Client: My target is a CENP-V/GFA domain-containing protein from Gammaproteobacteria: MIEVSCHCGNIKITVPATTETVTSCNCSACSKYASLWAYFSPTEVTINAAKDAISSYCWGYKTLEFHHCNNCGCLTHYTPTKIGNQNRMAVNFRLVNPNIIRSLRTRCVDGAADTWVEIKP

My starting antibody Fv is: VH: QVQLVQSGAEVKKPGSSVKVSCKASGYTFNNYAISWVRQAPGQGLEYLGYINLTYDIINYNDKFKGRVTITADKSTSTAYMELSSLRSEDTAVYYCARQGTSDGKSKSDVWGQGTMVTVSS VL: DVVMTQSPLSLPVTLGQPASISCRSSQSLLDPFNPDSLYWFQQRPGQSPRRLIYKVSFRSSGVPDRFSGSGSGTDFTLKISRVEAEDVGVYYCMQSVQSPFTFGQGTKLEIK

A model of the two together, with the target as the first chain:
């Protein structure tokens, strides 16, 4: 199990240690967040936070909500909206211990073109 | 007004090459991707590839890898598609299209008028 | 390659009646790495294609609300609640979850 937390600790997320790849998307939102996404089924992810500790941002196709800590501002994860893929969410592995991230392959994708084709960094 | 204007119809012999141009106007050329799609007479649509002009990313349909070259001239806001080693089954209308962006800057696609390429001996 | 199979291939419809077009992918479009990217295009006679629906169910700008898309996984549907004369043409689904992007074979909608 890997623990992912925001800087202040108010949001703690636990995921299986099954991740081999993180995704870096070049779209305007993901580049501004500087996020690294690891994908999971929502049933695999445990989120420990008070209900009012999380704020959300929804834009673009509105299939996803991006979640951040109300206190320290860290982007921790995103979840599907009702119109999104209910079987998938993402956790921001930018918040994971850098030693773990170095062992993972970074998959760079062309999200800005809306093609999601894997590209060289 | 956003426009894509393609070069005129061409008649080619088998084994030769064709280069179709797609001149963009009415928008910031470098902020979008251009896709290339073809349609043989009486047939459906077939994807050839795209160029993301923001990052100079190019991706091809592997079926055409080695025969298709997609380029652009940012100074003239013109995209190009070149198909080599032409065969009779390459006879088709070739379209360029501006894709929307994942950040929602454009909610509709824009297509060129099409370029008929006829390959006959 | 992901094969997109449309049904029916020919669709005669009476003006004012509903129409429904099915699109099935050979693989689930619920990809763990790529978003669910299923599109519908319309090509009127003698014209370039235009996008009607993106991301399964979202109408492109200027597309009338009588067009709707639905579906998930491998099965997708385009519906026209009341067919109008201007709806004559060929309709294509396309997936962009996996390269190469692929189209269905097309459904020709005609007024009978």
């Amino acid at each position: 199990m890997i623990e992912v937390s925001c800087h202040c600790g108010n949001i703690k997320i636990t995921v299986p240690a099954t991740t081999e790849t993180v995704t870096s998307c070049n779209c305007s939102a993901c580049s501004k967040y500087a996020s690294l996404w690891a994908y999971f089924s929502p049933t695999e992810v445990t989120i420990n936070a008070a209900k009012d500790a999380i704020s959300s941002y929804c834009w673009g196709y509105k299939t996803l909500e991006f979640h951040h800590c109300n206190n320290c501002g860290c982007l921790t994860h995103y979840t599907p909206t009702k119109i999104g893929n209910q079987n998938r969410m993402a956790v921001n592995f930018r918040l994971v211990n850098p030693n773990i991230i170095r062992s993972l392959r970074t998959r760079c994708v062309d999200g800005a073109a809306d093609t999601w084709v894997e590209i060289k960094p | 007004q956003v426009q894509l204007v393609q070069s005129g119809a061409e008649v080619k012999k088998p084994g030769s090459s064709v280069k179709v141009s797609c001149k963009a106007s009415g928008y910031t050329f470098n902020n979008y991707a251009i896709s290339w799609v073809r349609q043989a007479p009486g047939q459906g649509l077939e994807y050839l590839g795209y160029i993301n002009l923001t990052y100079d990313i190019i991706n091809y349909n592997d079926k055409f890898k080695g025969r298709v070259t997609i380029t652009a001239d940012k100074s003239t806001s013109t995209a190009y598609m070149e198909l080599s080693s032409l065969r009779s089954e390459d006879t088709a209308v070739y379209y360029c299209a501006r894709q929307g962006t994942s950040d929602g800057k454009s909610k509709s696609d824009v297509w060129g008028q099409g370029t008929m390429v006829t390959v006959s001996s | 390659d992901v094969v997109m199979t449309q049904s029916p291939l020919s669709l005669p419809v009476t003006l004012g009646q509903p129409a429904s077009i099915s699109c099935r992918s050979s693989q689930s479009l619920l990809d763990p790495f790529n978003p669910d990217s299923l599109y519908w295009f319309q090509q009127r006679p003698g014209q370039s294609p235009r996008r009607l629906i993106y991301k399964v169910s979202f109408r492109s700008s200027g597309v009338p609300d009588r067009f709707s898309g639905s579906g998930s996984g491998t099965d997708f549907t385009l519906k026209i609640s009341r067919v109008e004369a201007e709806d004559v043409g060929v309709y294509y689904c396309m997936q962009s979850v996996q390269s190469p992007f692929t189209f269905g074979q097309g459904t020709k909608l005609e007024i009978k």

Where do they meet?

Consultant: Mainly along target residues D110 to I119. VH Y50 and N52 hydrogen-bond to target D110, VL K55 forms a salt bridge with target D114, and CDR-L1 reaches target Y39, R88 and W116. Numbering is sequential along each chain, and antibody residues are marked VH or VL. Every structure and binding outcome here is a prediction, with no measurement behind it.

Client: Call the best design so far the parent sequence. What does the replacement VH Y55F do to it?

Consultant: Predicted binding is greatly reduced. This CDR-H2 tyrosine rests against target N26, and without its hydroxyl the antibody has no reliable placement. Phenylalanine keeps the ring, so the contacts do not explain the loss.

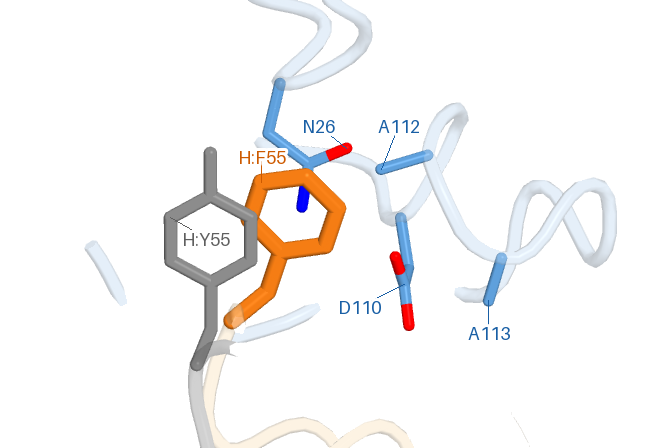
VH Y55F, overlaid on the parent pose near target N26, D110 and A113, with the old side chain gray, the new one orange and target residues blue. The close-ups each come from a single predicted structure, whose polar contacts are dashed; the description keeps to bonds found in a majority of the models.

Client: What about VH Y55F + VH T101D + VL F33K?

Consultant: It scores far below the parent sequence, with no dependable pose. In the parent, VH T101 in CDR-H3 grazes target Y61 and A112, while VL F33 in CDR-L1 lies against target T21, Y39 and R107. Lysine near that arginine may be unfavorable, but VH Y55F could account for the drop alone.

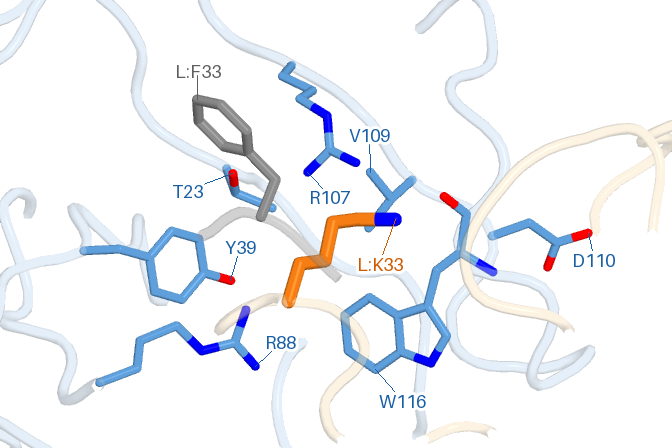
VL F33K, overlaid on the parent pose near target Y39, R107 and W116.

Client: And VH A33Q + VH N52R + VH T101L?

Consultant: This step is predicted to destabilize the complex severely. VH A33 in CDR-H1 and VH N52 in CDR-H2 both sit against target A113. Longer side chains may crowd it and disrupt the bond to target D110, though the variant's geometry is too uncertain to tell.

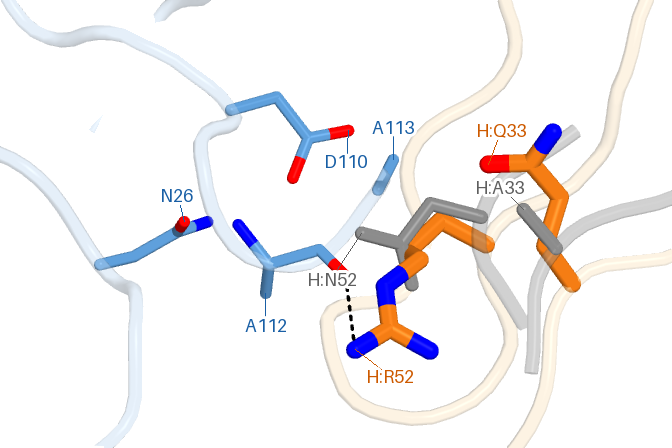
VH N52R + VH A33Q near target N26, D110, A112 and A113.

Client: How does VH N52S + VH I57M + VL N34I fare?

Consultant: Far below the parent sequence, and without a trustworthy pose. Serine may be too short to reach target D110. The step also changes VH I57 in CDR-H2, which contacts target D110 and I119, and VL N34 in CDR-L1, which contacts target W116, so the cause cannot be isolated.

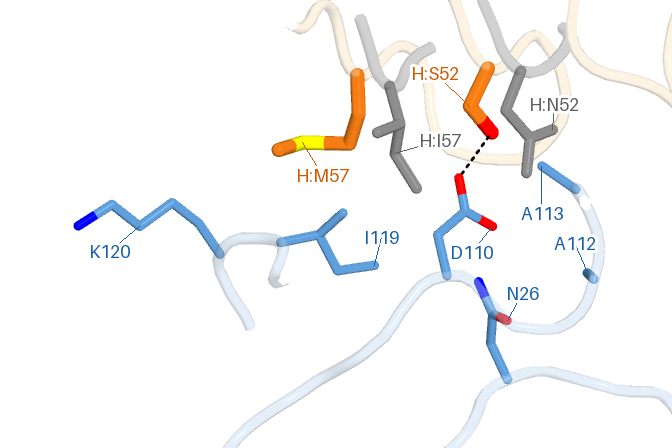
VH I57M + VH N52S near target D110, A113 and I119.

Client: What happens with VH N52M + VH Q99Y + VL Y54W?

Consultant: Predicted binding is reduced, and the placement is uncertain. Methionine lacks the amide that VH N52 offers target D110. The new rings also need room: VH Q99 in CDR-H3 skims target A113 and T115, and framework VL Y54 already leans on target Y61.

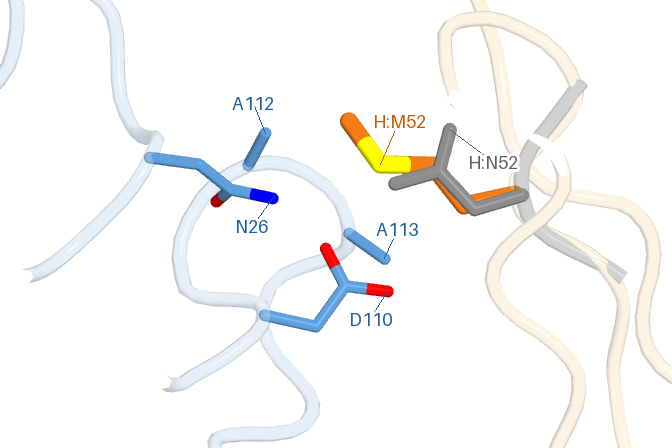
VH N52M, overlaid on the parent pose near target D110 and A113.

Client: And VH N52Y + VH S102T + VL L30D?

Consultant: Predicted binding falls sharply, leaving no clear arrangement. Tyrosine may be too bulky beside target D110. Threonine adds a branch where VH S102 in CDR-H3 bonds to the target G111 backbone, and aspartate adds charge where VL L30 in CDR-L1 brushes target N85.

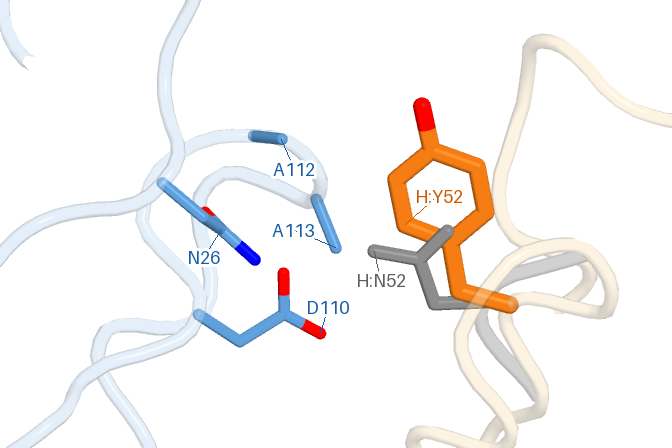
VH N52Y, overlaid on the parent pose near target D110 and A113.

Client: What about VH Y50R + VH I57N + VH S102I?

Consultant: It scores far below the parent sequence and cannot be placed reliably. VH Y50 in CDR-H2 bonds to target D110 and T115 while covering target A113 and V117, a double role arginine probably cannot fill. The other replacements remove a hydrophobic partner for target I119 and the hydroxyl facing target G111.

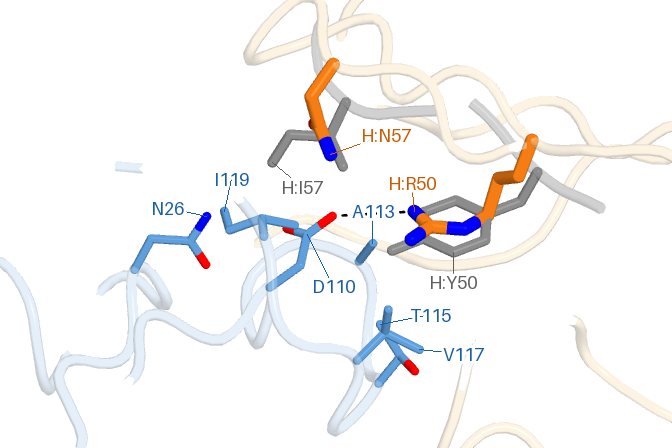
VH Y50R + VH I57N near target D110, T115, V117 and I119.

Client: What does VL P35A do?

Consultant: Predicted binding is improved, and this becomes the parent sequence. The CDR-L1 proline only grazes target R88, whereas alanine settles against target T63. VL L30 now contacts target R88, and the backbones of VH T101 and S102 bond to target Y61 and A112 respectively, although VL F33 leaves target Y39. Removing proline's backbone constraint plausibly lets the loop reseat.

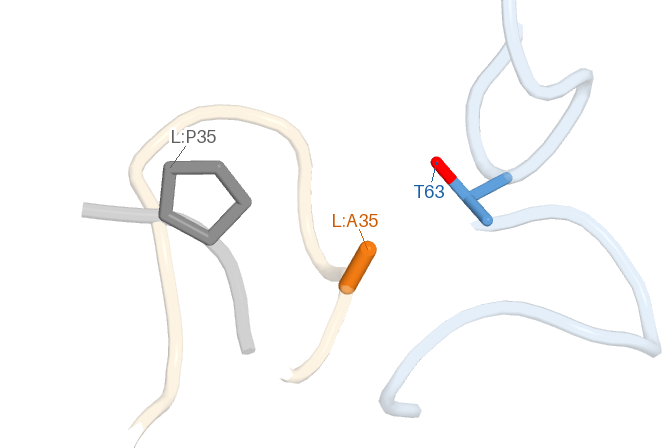
VL P35A beside target T63, with the old binder overlaid on the new pose.

Client: From there, what about VH Y55F + VH Q99I + VL F33K?

Consultant: The complex is predicted to be strongly destabilized, with no credible pose. In this parent, VL F33 lies among target C25, C27, L64 and W116, largely nonpolar surroundings that should suit lysine poorly. VH Y55F removes a hydroxyl now bonded to the target N26 backbone, and VH Q99I puts a branched side chain near target A113 and T115. Any could contribute.

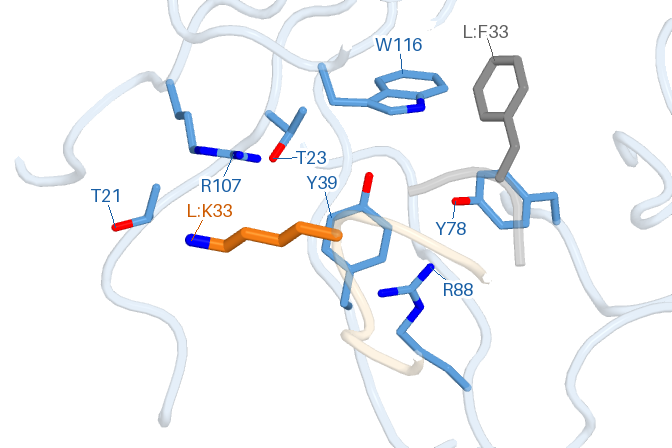
VL F33K, overlaid on the parent pose near target Y39, Y78 and W116.

Client: And VL S37F + VL K55S + VL V97K?

Consultant: Predicted binding is much reduced. VL F37 in CDR-L1 gains packing against target T115 and W116, while VL K97 in CDR-L3 stays peripheral. However, shortening VL K55 in CDR-L2 removes its salt bridge to target D114 and its contact with target Y61. VH Y50 and N59 also lose target V117. Those losses seem to outweigh the new packing.

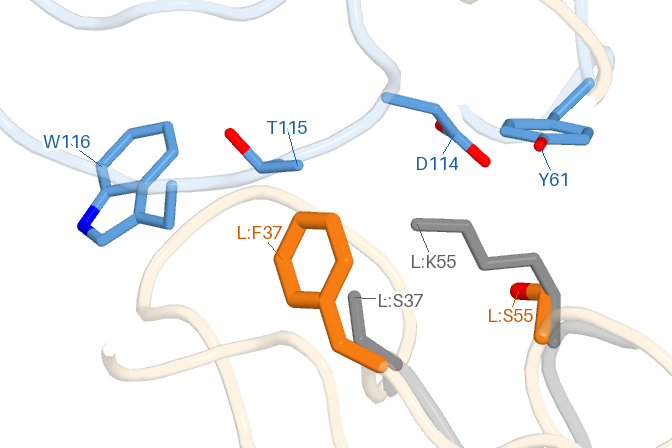
VL S37F + VL K55S near target Y61, D114, T115 and W116.

Client: How does VL D31Q fare?

Consultant: It scores below the parent sequence. This CDR-L1 aspartate lies near target D114, so a neutral glutamine should ease repulsion. It keeps the contact with target W116, but the backbone bond to target R88 disappears, as does VL L30's packing there. The loop's seating may matter more than the charge.

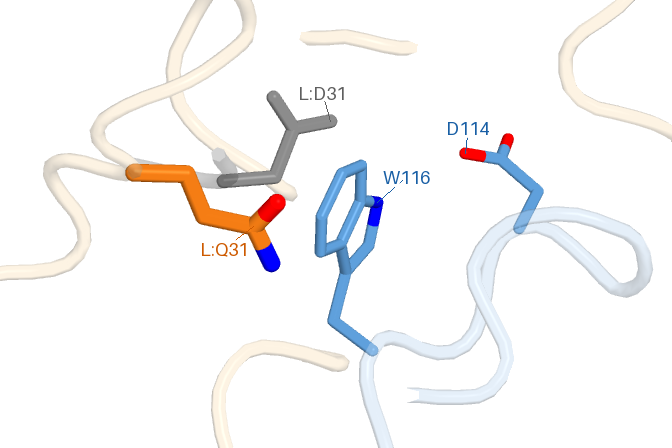
VL D31Q near target D114 and W116.

Client: What about VH Y55F + VL S57F + VL F101Q?

Consultant: This step is predicted to stabilize the complex, and all three replacements carry forward. VH F55 still meets target N26, without the hydrogen bond. VL F57 in CDR-L2 just reaches target I83, and VL Q101 in CDR-L3 gives up the ring's packing against target T115 and V117. Elsewhere, the VL P32 backbone gains a bond to target Y39, and VL S96 to the target D114 backbone. The benefit may be indirect, and no single replacement earns the credit. Given its earlier results, VH Y55F appears to depend on context.

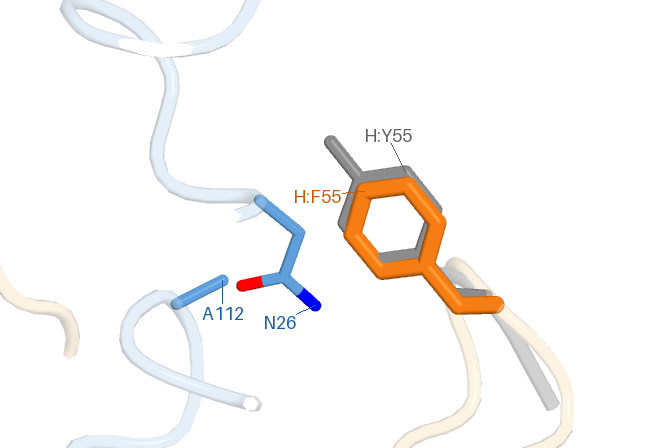
VH Y55F near target N26 and A112.

Client: And VH T54Y + VH G100L + VL S99A?

Consultant: Predicted binding is reduced. VH position 54 in CDR-H2 stays off the target, and VL position 99 in CDR-L3 still skims target V117. VH L100 in CDR-H3 adds bulk but only glancing contacts with target Y61 and A112 to D114. Meanwhile, VL P32 and N34 lose their bonds to target Y39 and Y78, suggesting a shift across the interface.

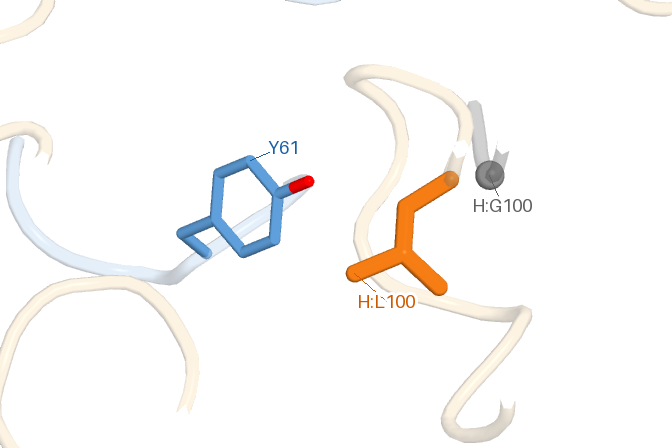
VH G100L near target Y61.

Client: What does VL D36N do?

Consultant: It is predicted to destabilize the complex. Neither side chain makes lasting contact with the target, yet the same bonds to target Y39 and Y78 vanish, and VL F58 leaves target I83. The aspartate may help shape CDR-L1, but direct contacts offer no explanation.

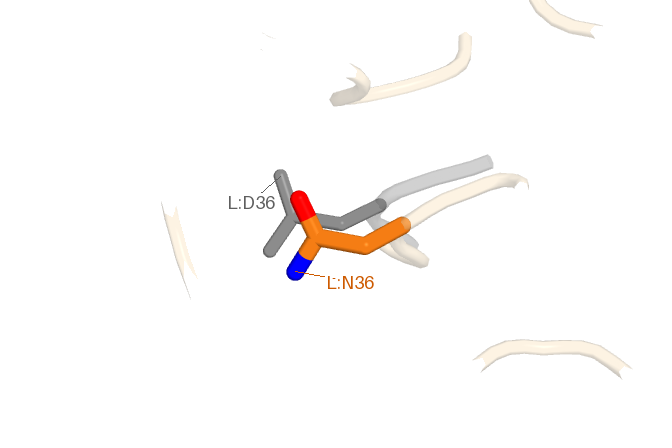
VL D36N, with no target residue close enough to draw.

Client: How about VH T54Y + VL L29V + VL F33L?

Consultant: It scores above the parent sequence and takes its place. VH position 54 and VL position 29, in CDR-L1, have no stable target contact before or after. VL L33 keeps the phenylalanine's contacts with target C30, L64 and W116 and its backbone bond to target T63, while exchanging target C27 for F66. VL P32 gains target T23, and the VL N34 backbone bonds to target T63, though bonds to target R88 and Y78 are lost. Leucine may seat the loop better, but its effect is not isolated.

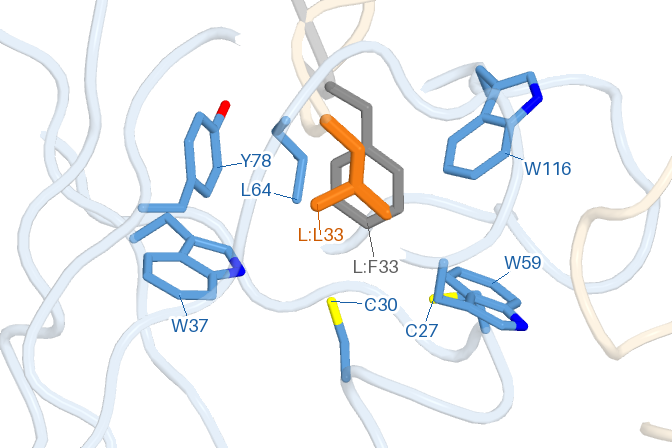
VL F33L near target C27, C30, L64 and W116.

Client: And VL L33W?

Consultant: Predicted binding is reduced. Tryptophan newly reaches target C27, A29 and W59 but leaves target C30. Neighboring VL N34 loses its hold on target T63 and L64, bonding to target R88 instead. The larger ring apparently gains contacts by displacing its neighbor.

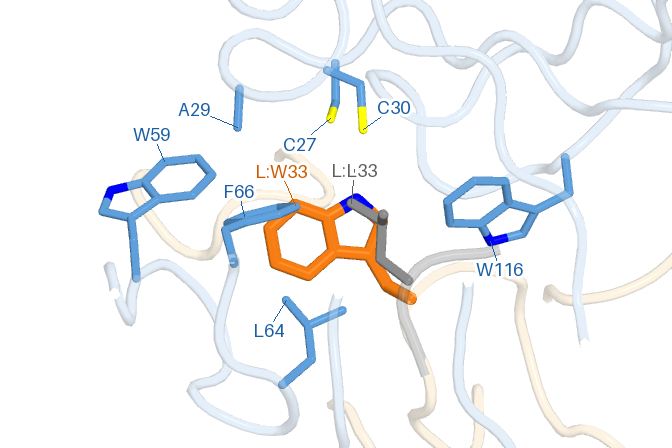
VL L33W near target C27, A29, W59, L64, F66 and W116.

Client: What happens with VH N59L + VH G100H + VL L33V?

Consultant: It scores far below the parent sequence. VH L59 in CDR-H2 firms up a faint contact with target V117, and VH H100 bonds to target Y61 and D114. But VL V33 no longer reaches target C30 or F66, VL N34 loses its bonds to target T63, and VH Y50 leaves target A113. Valine may underfill the pocket, or histidine may need room that glycine leaves free.

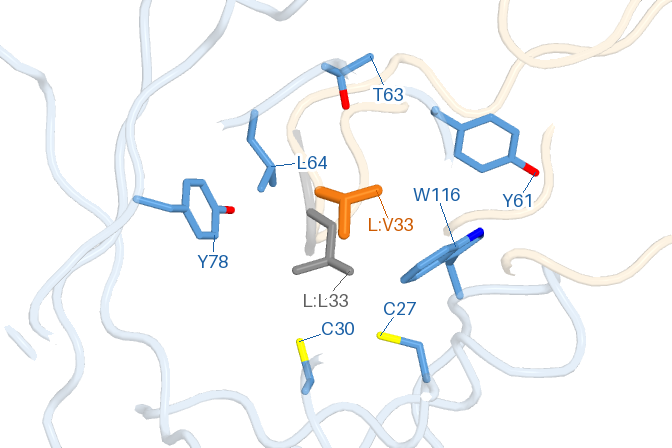
VL L33V near target C30, T63, L64 and W116.

Client: Which design comes out best overall?

Consultant: The one carrying VH T54Y + Y55F and VL L29V + F33L + P35A + S57F + F101Q. It scores far above the start, with a confidently predicted interface. Its sequence is: VH: QVQLVQSGAEVKKPGSSVKVSCKASGYTFNNYAISWVRQAPGQGLEYLGYINLYFDIINYNDKFKGRVTITADKSTSTAYMELSSLRSEDTAVYYCARQGTSDGKSKSDVWGQGTMVTVSS VL: DVVMTQSPLSLPVTLGQPASISCRSSQSVLDPLNADSLYWFQQRPGQSPRRLIYKVFFRSSGVPDRFSGSGSGTDFTLKISRVEAEDVGVYYCMQSVQSPQTFGQGTKLEIK

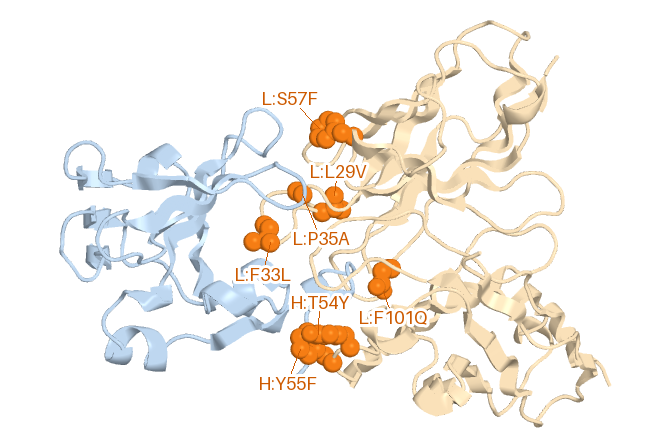
The final complex, with the target pale blue, the binder pale orange and side chains that differ from the start as orange spheres.

Client: So what does this target want from a binder?

Consultant: The predictions favor keeping VH Y50 and N52 as hydrogen-bond partners for target D110, with small VH A33 against target A113 and hydrophobic VH I57 against target I119. Every step that changes these scores lower, though always alongside other replacements.

They also favor a closely seated CDR-L1: alanine at VL 35 against target Y61 and T63, and a medium-sized hydrophobic side chain, leucine, at VL 33 among target C30, L64, F66 and W116. Around them, VL D31, P32 and N34 supply hydrogen bonds, largely through the backbone.

They disfavor tryptophan at VL 33 and amides in place of VL D31 or D36. On weaker evidence from combined replacements, they also disfavor lysine or valine at VL 33, bulk at VH G100 and shortening VL K55. Added contacts appear to help predicted binding only when the surrounding loops stay well seated.